Client: What surface does this 71-residue minibinder cover on its target, a bacterial low molecular weight protein tyrosine phosphatase?

Target: MKKILFVCLGNICRSSAAEEVMLHLLKERGVEKDFMIDSAGILSYHQGELPDSRMRAHAARRGYQLVHRSRPVQTEDFYSFDLIIGMDDRNIDDLKEKLHRPKSGRKSIG

Starting binder: QPPFISANAGKNVKSPDKQIRYIERFAKLLIFYLLNGGNPKKLLKKAKKESEEEEEEVEEIAKMIMKALNQ

This is the structural model for those sequences.
Amino acid sequence: MKKILFVCLGNICRSSAAEEVMLHLLKERGVEKDFMIDSAGILSYHQGELPDSRMRAHAARRGYQLVHRSRPVQTEDFYSFDLIIGMDDRNIDDLKEKLHRPKSGRKSIG
Amino acid sequence: QPPFISANAGKNVKSPDKQIRYIERFAKLLIFYLLNGGNPKKLLKKAKKESEEEEEEVEEIAKMIMKALNQ
Repeated sequence: MKKILFVCLGNICRSSAAEEVMLHLLKERGVEKDFMIDSAGILSYHQGELPDSRMRAHAARRGYQLVHRSRPVQTEDFYSFDLIIGMDDRNIDDLKEKLHRPKSGRKSIG
Repeated sequence: QPPFISANAGKNVKSPDKQIRYIERFAKLLIFYLLNGGNPKKLLKKAKKESEEEEEEVEEIAKMIMKALNQ
């Protein structure tokens, strides 16, 4: 089982599309049972929301049903997934910051 | 900790359709690489066979995958 996580800022556009596209392609190749695919967002602002309506419409015309509801990246994700894919370089920078400083401990003003 | 890959799927393109097409290409190459034992030469050959008009983009994607996974 290879576990792959797609990440973008809000998890309502790029990463949710990447999750469904990846699942579709794995199913076409008959290997979907060897993979676990998920997606998450750097921010929690959209938690629980379906993907952006425009993205869903474009995806549907290509045969993809985007049904993932947004969730934030969790600390556990860094230990349970075999591969984490950011949709751009900023997502990677944000992920590295969360991994190395998960609670902004040096800037804890409490 | 797992390897991180930047797909660079949303660089300067805001069109959802173009983003989805890029994601499709990225995912196809990634799946091919993972299923073929992480072979860089096979990945580059596959990438060139898929599209000539996107040869530069495909080569960049292949390099990102190889760099992240072929340590």

Consultant: Its strand pairs with a target strand, while its first helix lies across neighbouring target helices. All structures and outcomes here are computed predictions, not measurements. Each round edits the template, meaning the best binder so far.

Client: Binder P3 touches target L83 and forms a backbone hydrogen bond with I84. Suppose I claim P3W binds better than the template. Do you agree?

Consultant: I disagree; it's predicted to be about equal. W3 keeps those contacts and adds a backbone bond to target D82, but small packing losses along the strand may offset that.

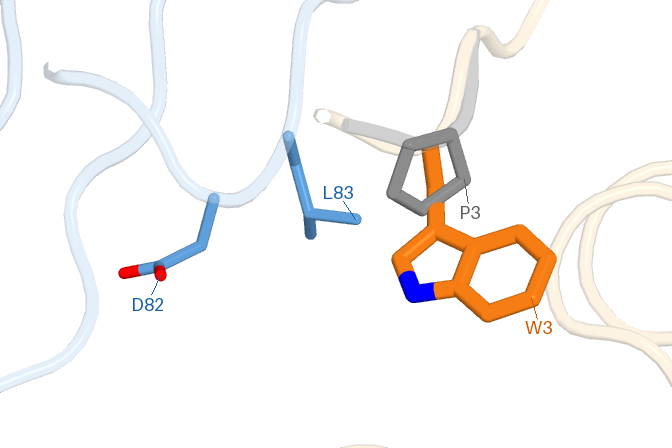
P3W beside target D82 and L83, with the old side chain gray, the new one orange and target residues blue. These views use one predicted model apiece and draw its polar contacts as dashes; the text counts only contacts that most of the models share.

Client: Binder P2 rests on target F78, D82 and I84, and binder R21 lies against target R62. What's the expected outcome of P2A+R21K?

Consultant: Likely comparable to the template. A2 bonds to target F78 through the backbone and touches L83 and I84. K21 still puts a positive charge by target R62, so any repulsion probably persists.

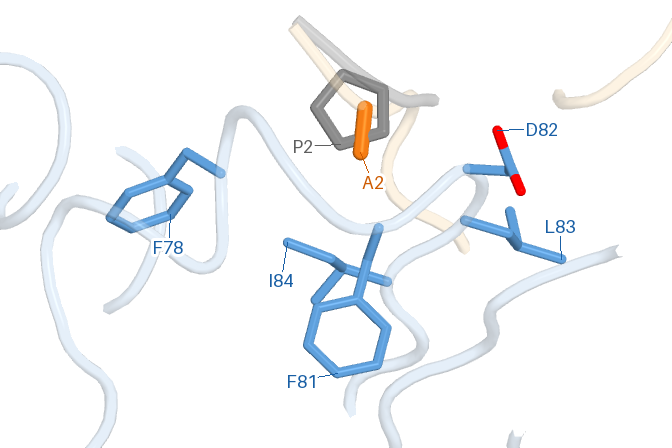
P2A with target F78, F81, D82, L83 and I84.

Client: Binder L69, in the third helix, touches target L83. What's the predicted effect of L69Y?

Consultant: Neutral. Tyrosine meets the same residue, and its ring apparently adds little.

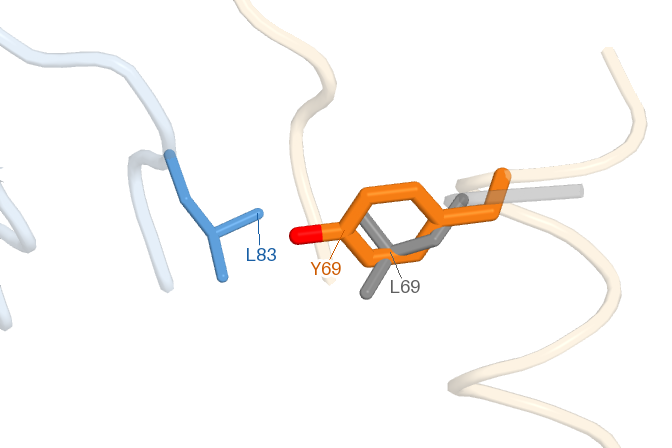
L69Y beside target L83.

Client: Imagine P3I+A27L. Binder P3 contacts target L83 and I84, while A27, in the binder's first helix, touches target M22. How would affinity compare?

Consultant: Higher predicted affinity, so this becomes the template. I3 adds a backbone bond to target D82, and L27 reaches target F6, A18 and V21 as well as M22. Leucine plausibly fills a hydrophobic hollow that alanine leaves open, though neither edit can take the credit alone.

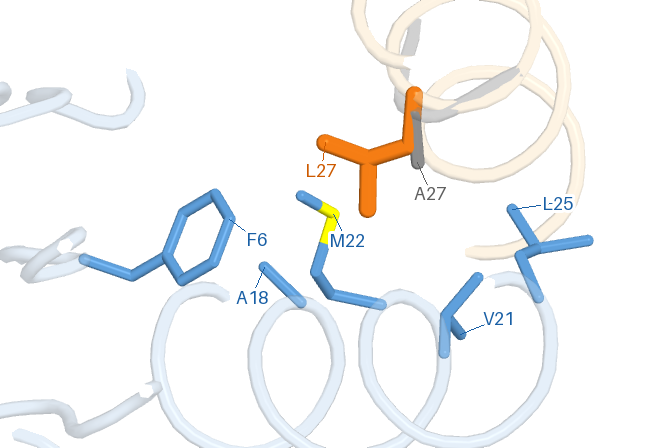
A27L among target F6, A18, V21, M22 and L25.

Client: Binder L27 occupies that hollow, and binder F4 nestles among target F78, I84, I92, L95, K96 and L99. Would you agree that F4Y+L27K binds better?

Consultant: No, it's predicted to bind far worse, and no reliable placement on the target emerges. Burying a lysine charge or a tyrosine hydroxyl in these greasy sites could be costly, but their effects can't be separated.

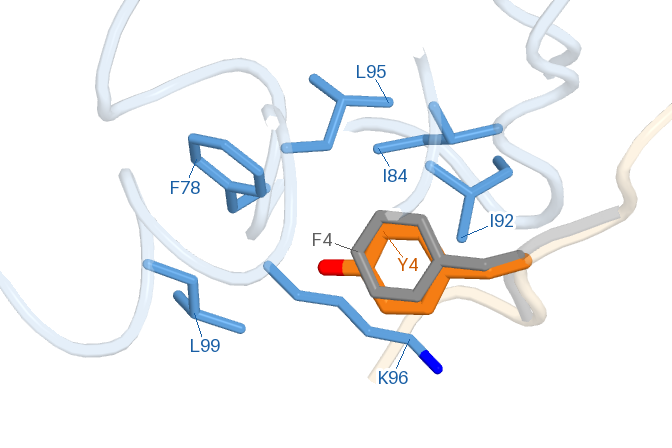
F4Y with target F78, I84, I92, L95, K96 and L99.

Client: Binder K28 leans on target L25. What should I expect from K28E?

Consultant: Binding likely comparable to the template's. Glutamate also touches L25, suggesting this contact depends little on charge.

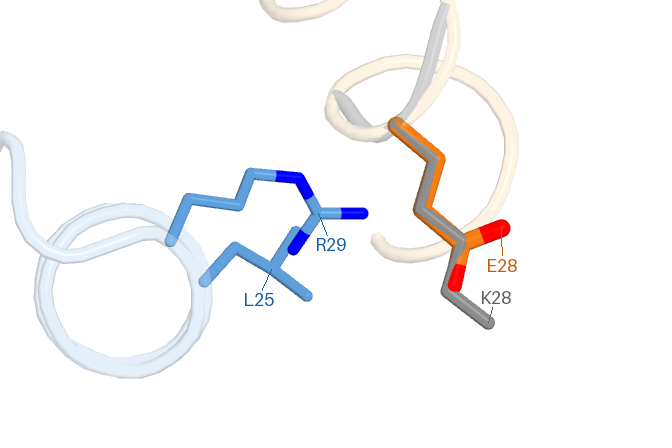
K28E near target L25 and R29.

Client: Binder L27 contacts target F6, A18, V21 and M22. Briefly, what's the predicted effect of L27Y?

Consultant: Strongly negative. Y27 trades target V21 for I85, binder F26 loses I85, and binder A7 and A9 lose contacts with target M87. The bulky, polar-tipped ring probably fits poorly and disturbs its surroundings.

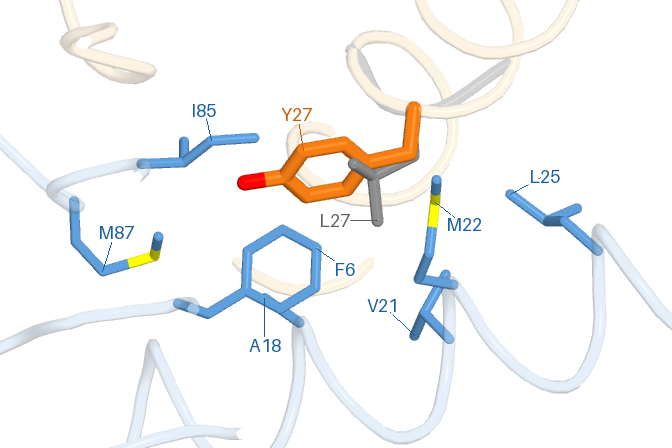
L27Y among target F6, A18, V21, M22, I85 and M87.

Client: Binder I5 makes backbone bonds to target I84 and G86 and touches I85. How would affinity compare with just I5L?

Consultant: Roughly unchanged, as modelled. Leucine preserves those contacts, presumably because it is similarly sized and hydrophobic.

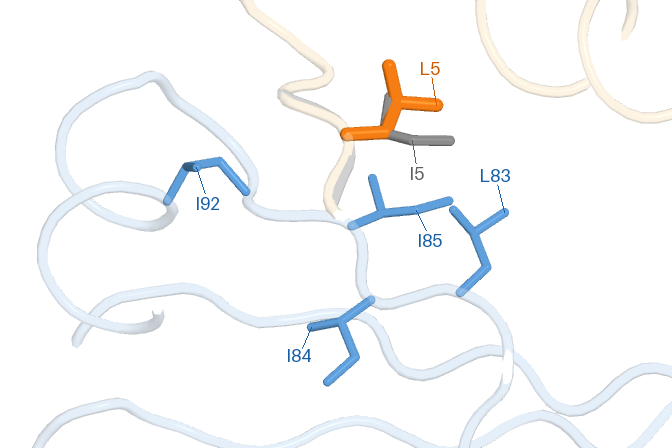
I5L with target L83, I84, I85 and I92.

Client: Take that same I5, paired with the target strand. I claim I5Y binds better. Agree or disagree?

Consultant: Disagree; it's predicted to bind worse. The backbone bonds and the contact with target I85 survive, so the contacts don't explain it. The ring may suit the space less well.

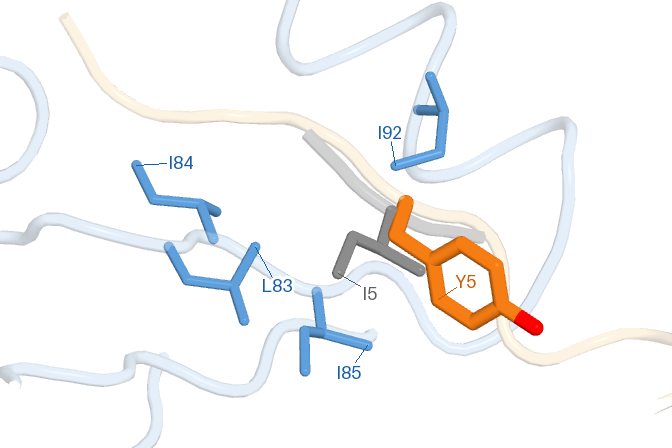
I5Y with target L83, I84, I85 and I92.

Client: Binder E50, in the second helix, has no lasting target contact. What's the expected outcome of E50M?

Consultant: Likely improved binding, and the edit joins the template. M50 makes no lasting contact either, so the interface offers no explanation. An effect on the binder's own fold is possible.

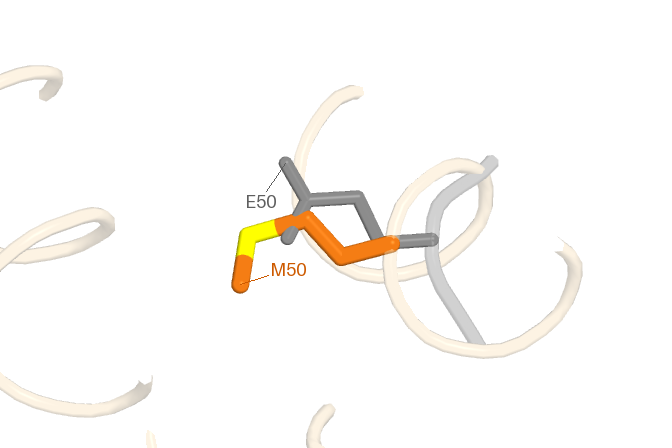
E50M, with no target residue close enough to draw.

Client: Binder loop residue A9 has no stable target contact in this template. A verdict on the predicted effect of A9G?

Consultant: Neutral. Glycine makes none either, so the methyl group seems dispensable.

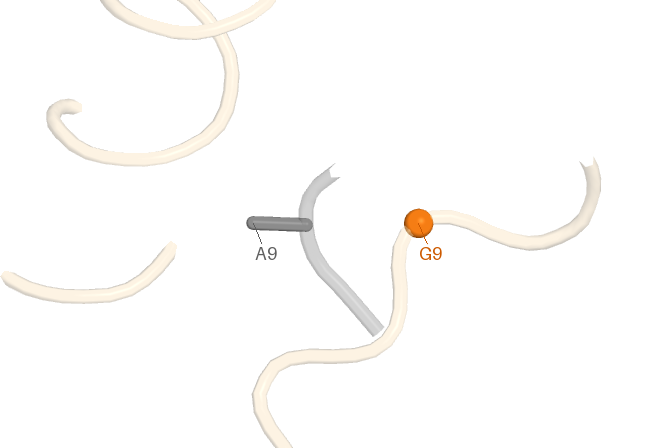
A9G, with the old binder laid onto the new pose and no target residue near enough to show.

Client: Picture P16L+A62V. Binder P16 touches target R54, M55 and H58, while binder A62 doesn't steadily engage the target. How would affinity compare?

Consultant: Comparable predicted affinity. L16 meets the same residues and V62 gains no partner, so the added bulk apparently buys little. Binder Q19 loses its contact with target R14.

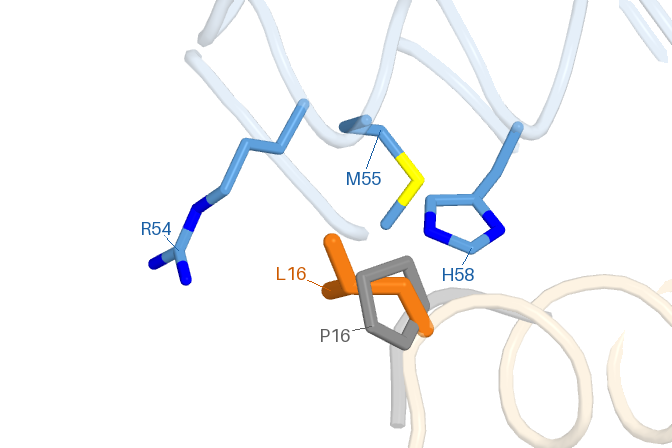
P16L against target R54, M55 and H58.

Client: Binder F32, in the first helix, lacks a regular target partner. Is it fair to claim F32T binds better?

Consultant: No, it's computed to be about equal. Threonine only grazes target R29, which suggests a peripheral position.

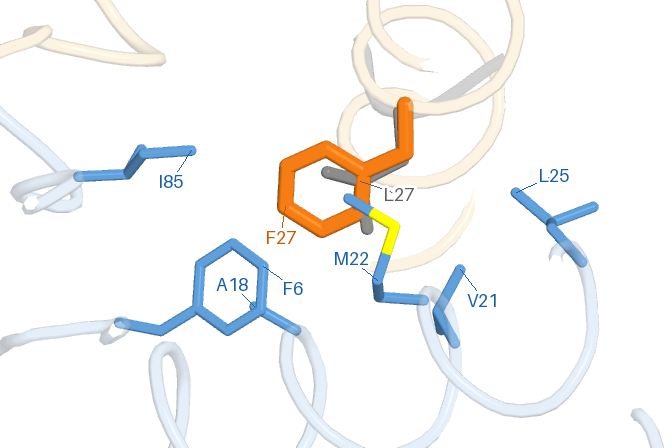
F32T near target R29.

Client: Back to binder L27, among target F6, A18, V21 and M22. What's the forecast for L27F?

Consultant: Likely impaired binding. F27 touches the same residues, but binder F26 loses target I85, as it does with tyrosine. Both rings may crowd the site, with tyrosine's hydroxyl perhaps adding a further penalty.

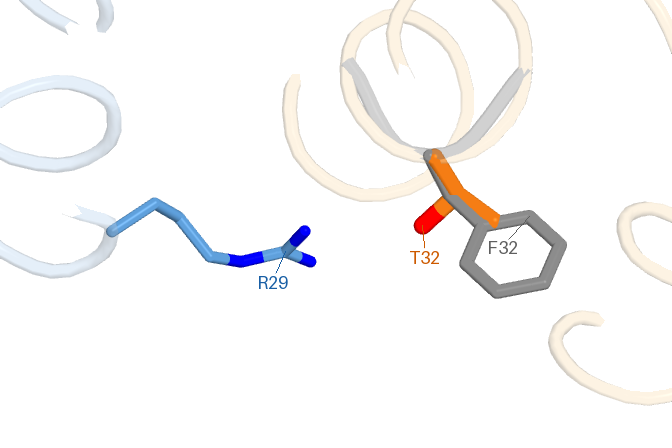
L27F among target F6, A18, V21, M22, L25 and I85.

Client: What's the predicted effect of P16L alone, where proline meets target R54, M55 and H58?

Consultant: Neutral. Leucine again keeps those partners, so this patch seems to accept either nonpolar side chain.

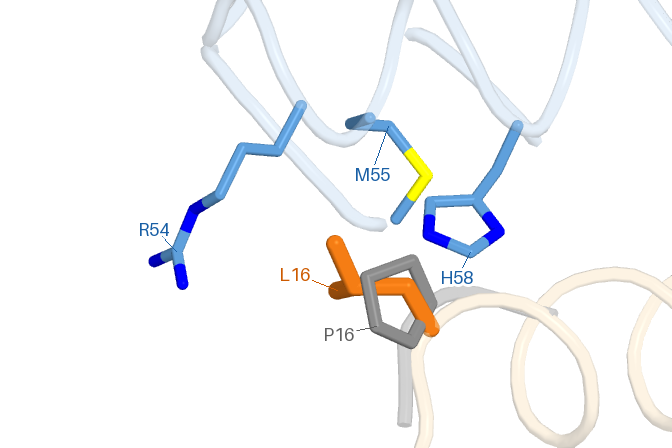
P16L beside target R54, M55 and H58.

Client: Binder L69 now only brushes target L83. How would a version with L69F compare?

Consultant: Its expected affinity is roughly unchanged. Phenylalanine settles more fully against L83, but as with tyrosine, a ring here seems to offer little.

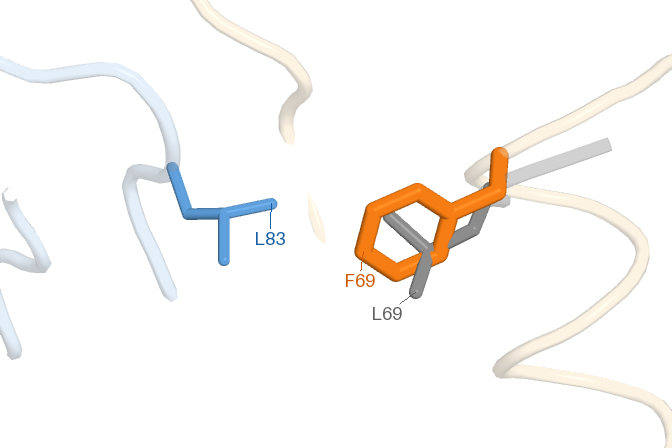
L69F beside target L83.

Client: Binder N8 forms a backbone bond with target M87. Say I call N8S a better binder. Do you agree?

Consultant: I disagree; the prediction is about equal. S8 loses that bond and rests against target D88, possibly an even exchange.

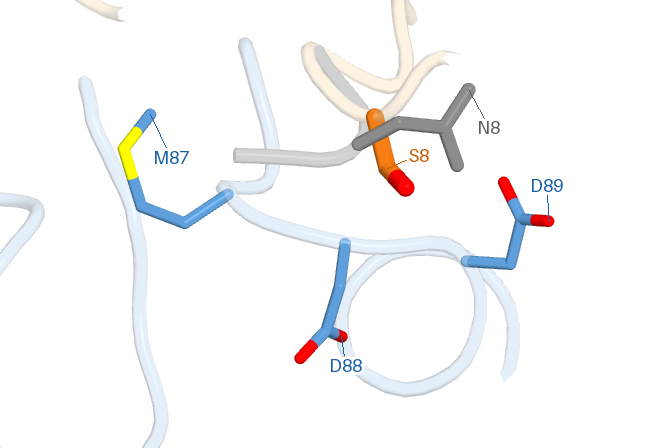
N8S near target M87, D88 and D89.

Client: Binder V13 sits in a loop without persistent target contact. What outcome is expected for V13F?

Consultant: Likely comparable binding. Even the larger side chain finds no steady partner, which probably explains it.

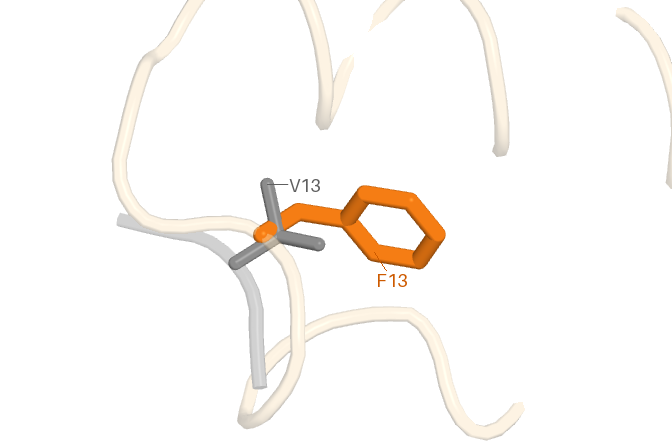
V13F, with no target residue within drawing range.

Client: Neither Y22 nor F32 on the binder holds a target contact. What's the predicted effect of Y22H+F32T?

Consultant: Neutral. Neither replacement engages the target steadily, so these aromatic side chains appear unnecessary for the interface.

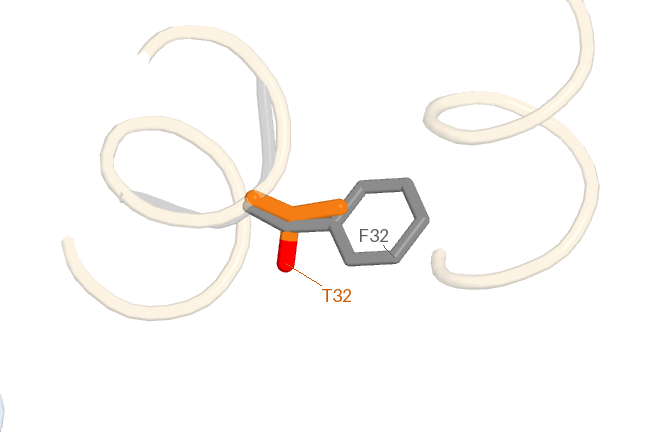
F32T, with no target residue near enough to appear.

Client: Which design comes out best overall?

Consultant: The one carrying P3I+A27L+E50M. It is predicted to bind far better than the start, with a confidently modelled interface.

Its sequence: QPIFISANAGKNVKSPDKQIRYIERFLKLLIFYLLNGGNPKKLLKKAKKMSEEEEEEVEEIAKMIMKALNQ

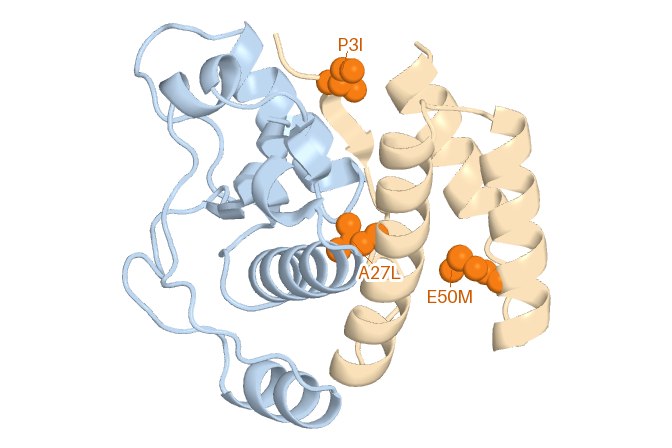
The whole final complex, with the target pale blue, the binder pale orange and side chains that differ from the start as orange spheres.

Client: So what does this target want from a binder?

Consultant: The predictions favor a strand and adjoining loop whose backbone pairs with target D82, I84, G86 and M87. On that binder strand, F4 fills a broad hydrophobic site, position 5 suits isoleucine or leucine, and S6 hydrogen-bonds to target D89.

On the binder's first helix, they favor leucine at 27, against target F6, A18, V21 and M22, though its gain over alanine comes jointly with P3I. Binder I20, I23, F26, I31 and L35 extend the hydrophobic face, while D17 and E24 form salt bridges with target R62; no round varies these. Away from the interface, methionine is favored over glutamate at binder position 50, for unclear reasons.

The predictions argue against aromatic rings at binder position 27, tyrosine at 5 and the combination F4Y+L27K, and show little return from extra bulk at 13, 16 or 69.